Q: How does a small helical binder grip a site where aromatic and aliphatic side chains lie among lysines and acidic loop residues? It has to cover the greasy parts while accommodating both kinds of charge. The target is bacterial chloramphenicol acetyltransferase.

Its sequence is: MNYKVVDMEKYYRRGVYRHFTEDCKCSTSITSKIDVSKLIEYSKKTNTKFYINFLYILAKVLNSREDYRMQYLYDKQQLIVFDKINPANYIFHEDTETCTVVYTEYFEEYEKFYNSCVAEIGKAKKTREYGLDPENHPNYFDASYISWLSYESLNVELPDGYLYFLPIINWGKYREENGKFLMPVSVRLNHAVADGYLNAKVFMLLEKEINSLSLSS

The starting 69-residue minibinder is: GVDLDEFDRMLEEMTDDELQEAYEEIPDQIHDAQLELGDKAIEARYEDLKAMLRRAMAEMAEREAAKNQ

Computed backbone of the complex, before any changes:
């Protein structure tokens, strides 16, 4: 698993990093609606799954900047940045009312990611084990779909003072509003490595990718 | 729309093997529908599939109880 240790003398946020890891340990959690109309249309036209297409776009966005790939290693007391982060999403089993975690490697090549994700979801459908395996998947981000709700807000809270820098992403089902399909997306980022601007930028980048529909094979 | 009364009649006529196959297939279809909720047709399909699952499970439970009587 490839990562680099951040050189704290050169880290552009070094001036505030200590403050938000020592004096004011906090995170931002923003819920905002994203217009997914073009992604729905693309998915129908190409006969592909909206869910997997959104996961691809999300992983592409989060992999586009080092700020979204950072983690704190407690055993080494170091800030690191992963070369790549991969989605860990959850498959709900209606018959048992339990979930299975799916770990899918991100590939820049859309068709490779899509086909791999289909295969991993297919495996998850056939088990009822939870499948937590964080030791073998240290470079993942949480990607949890709250399929039953077009929610207004959602917060994922971690223990006070716990340093966890990888993104935690949730989204809900979309619904039509004034001729557009709006989907709630929630982004939680630790303030030590990402301020409100970098949190908001996730939404701007998601909308940019959806509007351009630059999915490539 | 699924005709649930017709589905009940189909379940009663299934062999144990056919019923087991249906029970194994319905959750797969539920999973696919669940990932695409937001589309009204898919939401309707999802509700139908959940109803079908409950009925298949009830039929299986009834057959198991009859075997133990």
């Amino acid at each position: 698993m490839n990562y680099k240790v951040v050189d704290m003398e050169k880290y552009y946020r070094r001036g505030v990093y200590r403050h938000f890891t020592e004096d004011c340990k906090c995170s931002t959690s923003i819920t905002s609606k994203i217009d997914v109309s073009k992604l729905i249309e693309y998915s129908k036209k190409t006969n592909t799954k909206f869910y997997i297409n959104f996961l691809y776009i999300l992983a592409k966005v989060l992999n586009s900047r080092e700020d979204y790939r950072m983690q704190y290693l407690y055993d080494k007391q170091q800030l690191i940045v992963f070369d790549k982060i991969n989605p860990a999403n959850y498959i709900f089993h209606e018959d048992t009312e339990t979930c299975t975690v799916v770990y899918t490697e991100y590939f820049e090549e859309y068709e490779k990611f899509y086909n791999s994700c289909v295969a991993e979801i297919g495996k998850a459908k056939k088990t009822r084990e939870y499948g937590l395996d964080p030791e073998n998947h240290p470079n993942y981000f949480d990607a949890s779909y709250i399929s039953w709700l077009s929610y207004e807000s959602l917060n994922v809270e971690l223990p006070d003072g716990y340093l966890y820098f990888l993104p935690i992403i949730n989204w809900g089902k979309y619904r039509e509003e004034n001729g557009k399909f709006l989907m709630p997306v929630s982004v939680r980022l630790n303030h030590a490595v990402a301020d409100g601007y970098l949190n908001a930028k996730v939404f701007m980048l998601l909308e940019k990718e959806i509007n351009s529909l630059s999915l490539s094979s | 729309g699924v005709d649930l009364d017709e589905f009940d009649r189909m379940l009663e006529e299934m062999t144990d093997d056919e019923l087991q196959e249906a029970y194994e297939e319905i959750p797969d279809q539920i999973h696919d529908a669940q990932l695409e909720l937001g589309d009204k047709a898919i939401e309707a399909r999802y509700e139908d599939l959940k109803a079908m699952l409950r009925r298949a499970m009830a039929e299986m439970a009834e057959r198991e109880a009859a075997k133990n009587q």

A: The binder's second helix lies against the target's Y51, I91, F92 and K125, while its third helix reaches the acidic loop bearing E94 and D95. All structures and outcomes here are computed, and only experiments could confirm them. Each trial is compared with the template, the best design so far.

Q: What does L53N, in the third helix, do?

A: Computed binding goes up, and this becomes the template. Leucine rests against the target's D95, whereas asparagine has no lasting partner. Elsewhere, binder L35 gains contact with target I91 and binder E43 pairs with target R175, while contacts with target F92 and W148 are lost. The benefit may be indirect, since the asparagine's own contacts don't explain it.

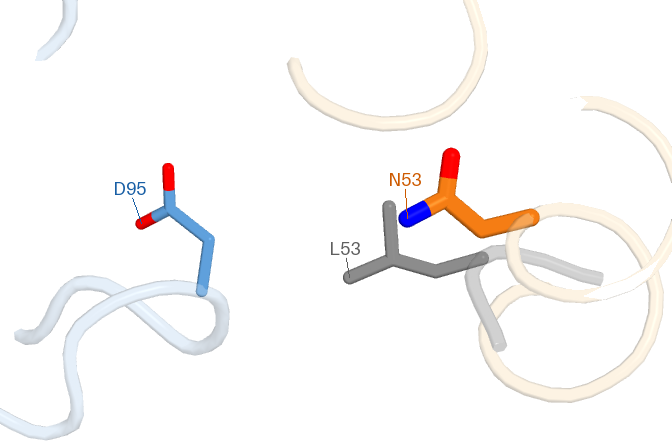
L53N is shown beside D95, with the old side chain gray, the new one orange and the target's residue blue. The close-ups each come from a single predicted structure, whose polar contacts are dashed; some don't hold up in repeat predictions, and the text doesn't count them.

Q: And Q34R, in the second helix?

A: Predicted affinity decreases sharply, so Q34 stays. Glutamine hydrogen-bonds to the target's S147. Arginine lies against F92, S147 and W148, bonds to the F92 backbone and forms a salt bridge with E94. However, binder H31 loses its hydrogen bond to target H93, and binder L35 trades target I91 and I121 for Y145. The longer side chain may win its contacts by unseating its neighbors.

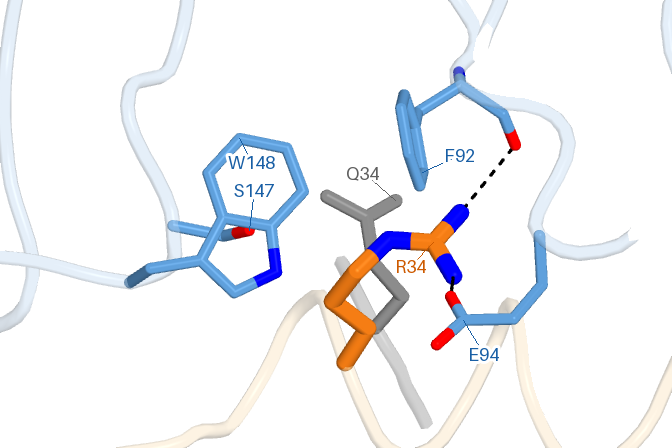
Q34R is shown with target residues F92, E94, S147 and W148.

Q: How does E36N fare, at the end of that helix?

A: It ranks about the same, and the template keeps E36. Glutamate sits against the target's K49 and F50 and accepts hydrogen bonds from the backbone of F50 and Y51. Asparagine bonds to target Y174 instead. Binder D32 picks up a salt bridge with K49, while links to target I121, Y145 and R175 lapse. The gains and losses seem to cancel.

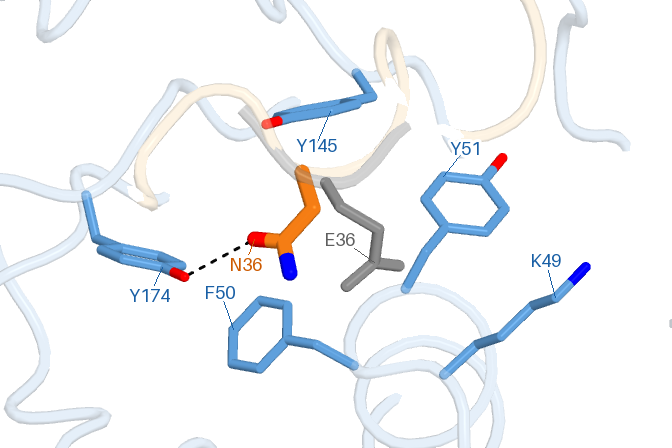
E36N appears among target residues K49, F50, Y51, Y145 and Y174.

Q: What about E62R, late in the third helix?

A: Computed binding is essentially unchanged, and the change is set aside. Neither side chain keeps contact with the target, which probably explains why reversing the charge matters so little.

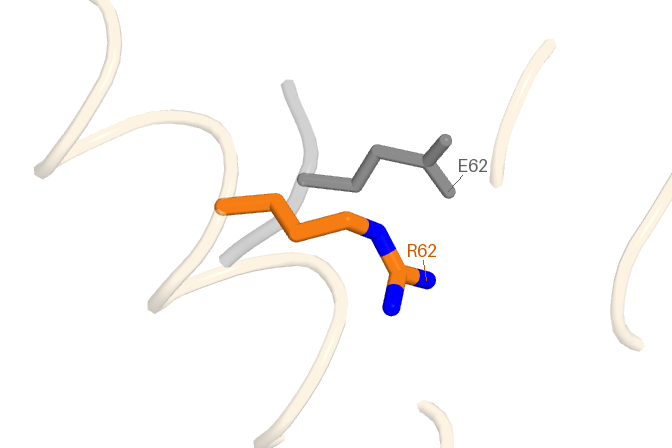
E62R is shown with no target residue near enough to draw.

Q: What happens with P27A and H31V together, both in the second helix?

A: The pair is predicted to bind better, and both enter the template. Histidine hydrogen-bonds to the target's H93 and leans on K125. Valine gives up that bond and nestles against I91 and K125, plausibly suiting the isoleucine and the hydrocarbon stem of the lysine. Proline has no regular partner, and alanine only grazes target R128, though it may make the helix more regular.

Binder Y23 and Y46 also gain hydrogen bonds to target D95 and W148, respectively, while the losses include binder D28's salt bridge with K125. This trial alone cannot divide the credit between the changes.

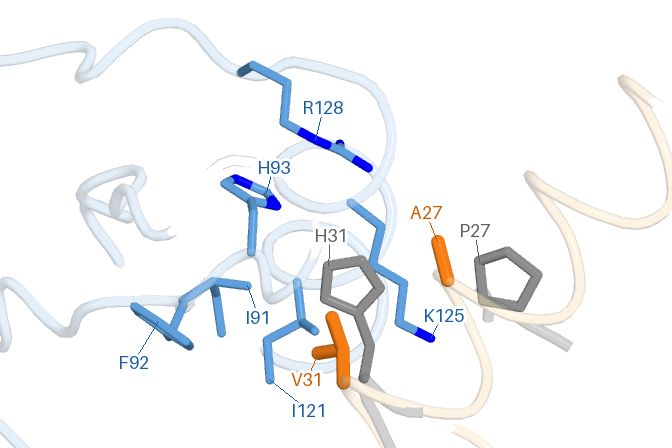
H31V and P27A are shown with target residues I91, F92, H93, I121, K125 and R128.

Q: Does Y23F, earlier in that helix, make a difference?

A: Predicted affinity holds level, and Y23 remains. Phenylalanine lacks the hydroxyl that bonds to the target's D95, but its ring still touches that residue. The hydrogen bond therefore looks dispensable.

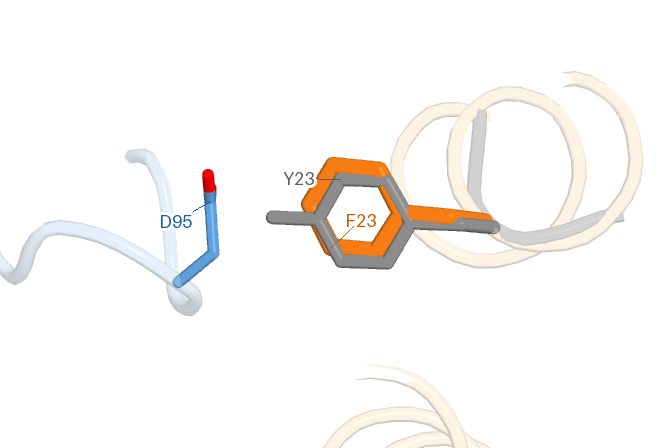
Y23F is shown next to the target's D95.

Q: What comes of N53L, which restores the starting residue?

A: The design ranks higher and becomes the template. Asparagine only brushes the target's D95, while leucine lies against both E94 and D95, although binder Y46 loses some contact with E94. Leucine may cover the loop better, and it generally favors a helix. Yet the opposite change helps in the first trial, so the preference seems to depend on the surroundings, which now include A27 and V31.

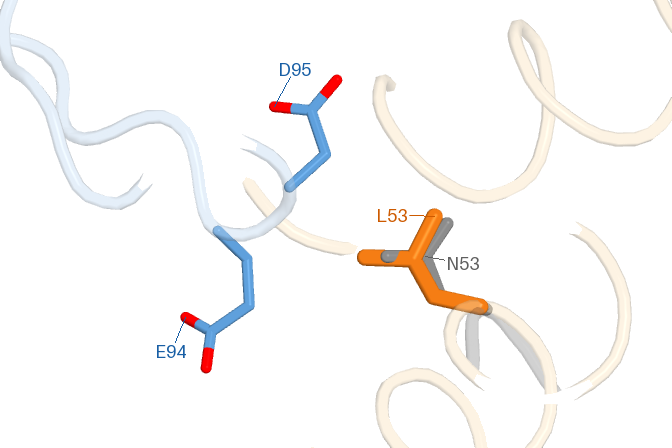
N53L appears alongside target residues E94 and D95.

Q: And K50R, one helical turn away?

A: It is predicted to bind about equally well, so K50 is retained. Both side chains lie along the target's E94. Arginine adds a salt bridge to it, and binder Y46 settles against target W148. The new charge pair may barely repay the cost of shedding water.

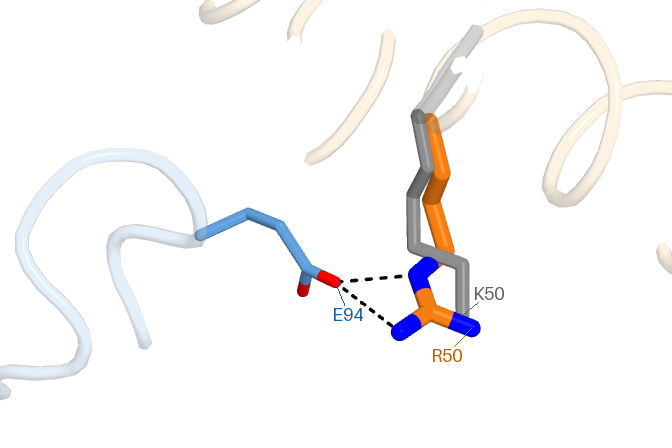
K50R is shown with the target's E94.

Q: What does A56V do, further along the third helix?

A: The ranking hardly moves, and alanine stays. Neither residue consistently reaches the target, so the extra hydrophobic bulk apparently has nothing there to cover.

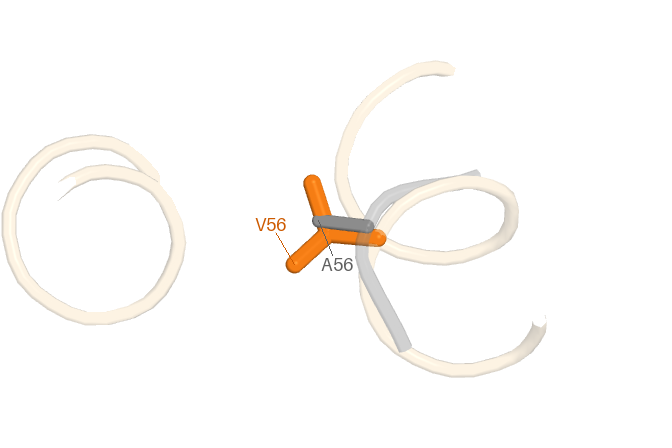
A56V is shown without target residues, as none is close enough.

Q: How about Y23H, back in the second helix?

A: Computed binding stays about where it is, and the template keeps tyrosine. Histidine preserves both the hydrogen bond and the ring contact with the target's D95. Taken with the phenylalanine result, this suggests that several kinds of ring serve here.

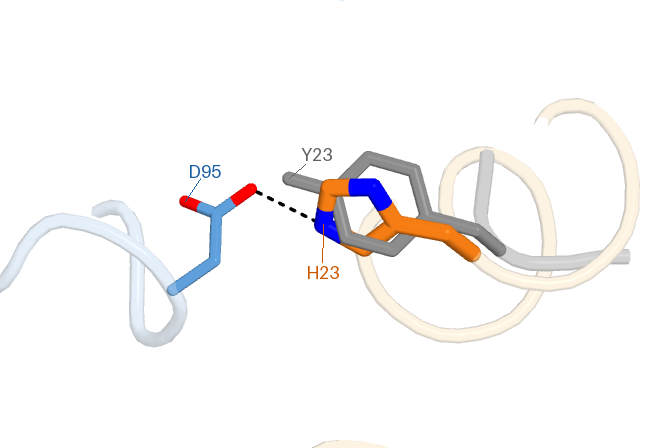
Y23H is shown beside the target's D95.

Q: What if Y23H is combined with K67R, near the binder's C-terminus?

A: Predicted affinity is again much the same, and neither change is kept. Histidine still bonds to the target's D95, though without tyrosine's close packing, and binder Q34 gains a hydrogen bond to target E94. Position 67 stays out of the interface with either side chain.

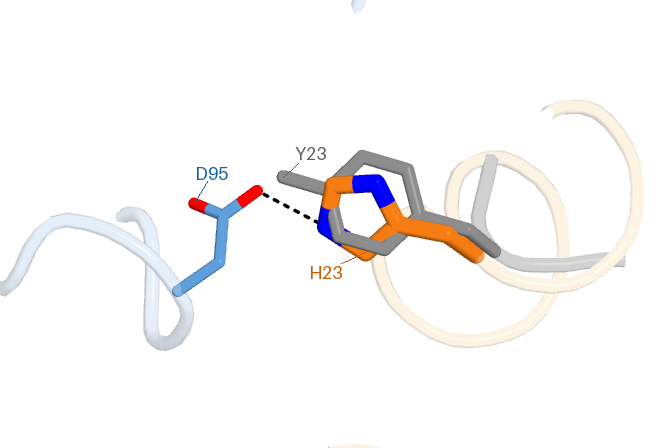
Y23H, from the paired trial, is shown with the target's D95.

Q: What is the effect of I42T, early in the third helix?

A: The design ranks roughly level with the template, which keeps I42. Neither isoleucine nor the smaller, more polar threonine holds on to the target. Binder Q34 loses contact with target F92, at no evident cost.

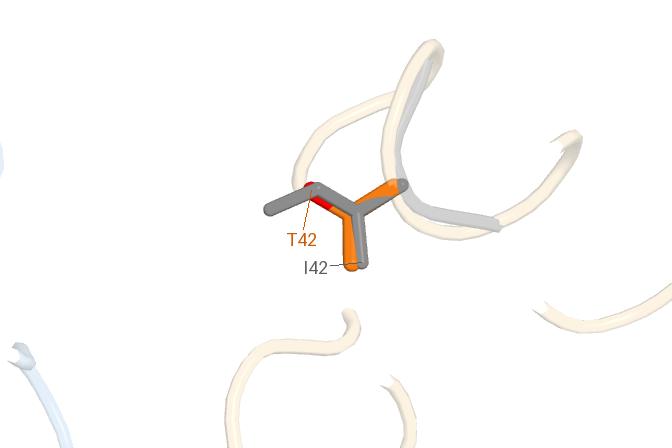
I42T is shown with no target residue within drawing range.

Q: And A22V, in the second helix?

A: There is no appreciable shift in computed binding, so A22 stays. Although its neighbor Y23 reaches the target, this position makes no sustained contact as either alanine or valine.

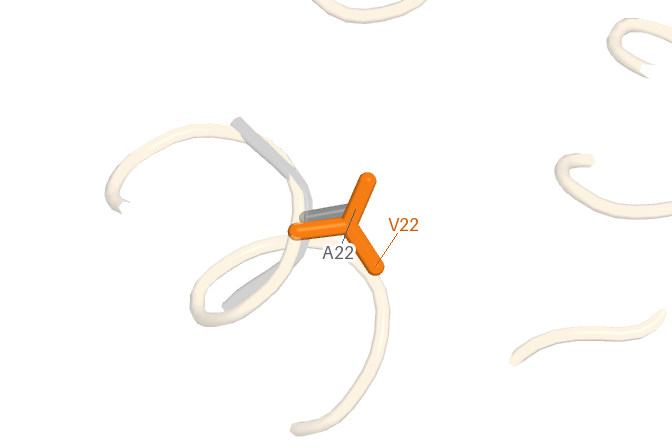
A22V appears alone, with no target residue close by.

Q: How does V31H, a return to histidine, turn out?

A: It is predicted to bind worse, and valine is kept. Histidine regains its hydrogen bond to the target's H93 and touches H93 and K125, but the contact with I91 disappears. Binder D28 swaps its packing against K125 for a salt bridge. Because A27 stays in place, this trial isolates position 31, and it suggests that a nonpolar fit against I91 is worth more than those polar links.

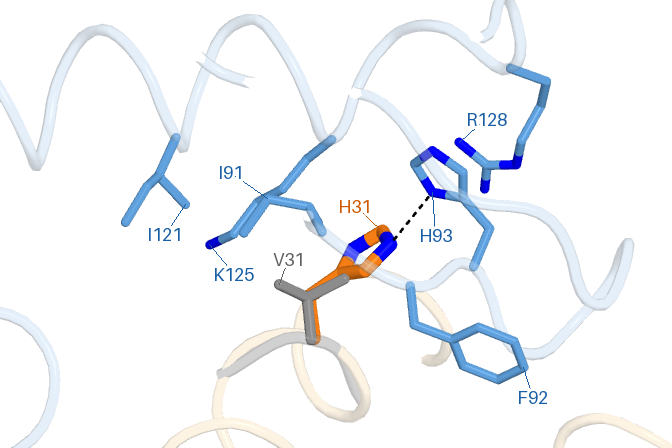
V31H is shown among target residues I91, F92, H93, I121, K125 and R128.

Q: What about E36K, at the end of the second helix?

A: Computed binding goes down steeply, and E36 stays. The variant cannot be placed reliably on the target, so its contacts are unknown. Glutamate sits beside the target's K49 and accepts backbone hydrogen bonds from F50 and Y51. Lysine's side chain cannot accept them and would bring like charges together. Since neutral asparagine is tolerated in an earlier template, the positive charge or greater length is a likelier cause than the missing acid.

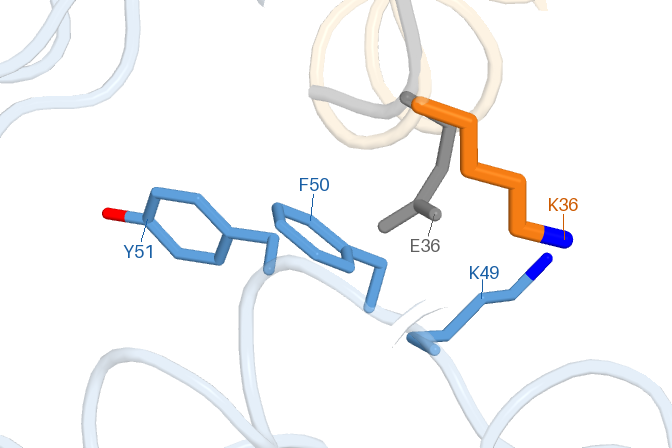
E36K is laid onto the earlier design's pose, with target residues K49, F50 and Y51.

Q: What does M57R do, in the third helix?

A: It ranks about even, and methionine remains. Both side chains rest against the target's D95, and arginine adds a hydrogen bond to that residue's backbone. Competition from water may leave that bond with little net value.

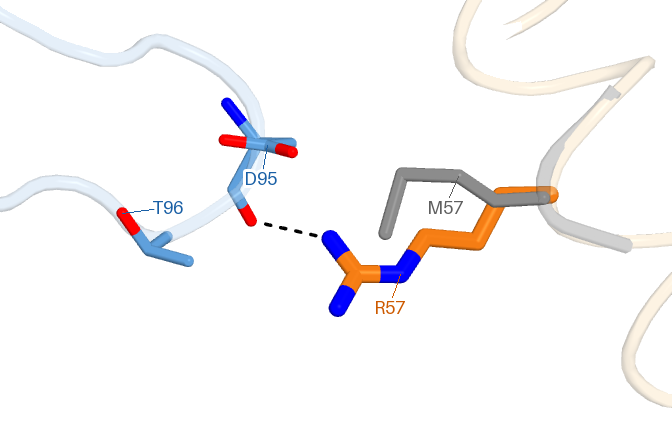
M57R is shown with target residues D95 and T96.

Q: Which design is best overall?

A: It is the template left by N53L, which is predicted to bind far better than the start. With leucine restored at position 53, it differs from the start only by P27A and H31V.

Its sequence is: GVDLDEFDRMLEEMTDDELQEAYEEIADQIVDAQLELGDKAIEARYEDLKAMLRRAMAEMAEREAAKNQ

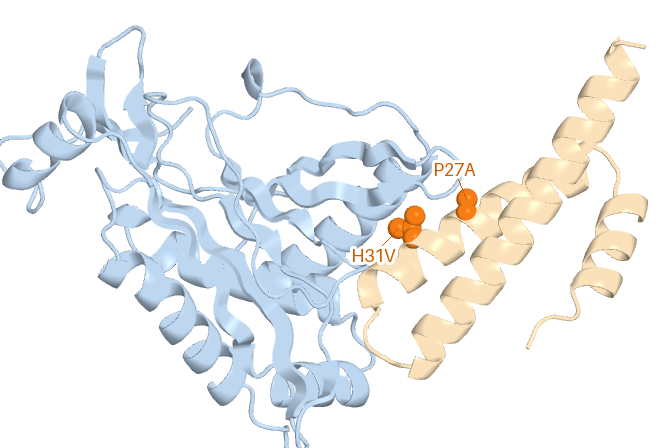
The final complex shows the target in pale blue and the binder in pale orange, with side chains that differ from the start as orange spheres.

Q: So what does this target want from a binder?

A: The predictions favor a nonpolar center, with a compact V31 against the target's I91 and K125, L35 against Y51 and I91, and L37 against S147 and K173. Around it, binder acids D32, D39 and E43 pair with target K125, K44 and K173, respectively, and E36 meets the backbone of F50 and Y51. Of these binder positions, only 31 and 36 are tested directly.

Along the target's E94 and D95 loop, the favored design places Y23, Y46, K50, L53 and M57. Other rings are tolerated at 23, and leucine is preferred to asparagine at 53 once A27 and V31 are present. Extra polar bonds to this loop bring no clear gain, and neither do changes away from the interface. Above all, the predictions favor valine over histidine at 31, keeping glutamine rather than arginine at 34, and avoiding lysine at 36.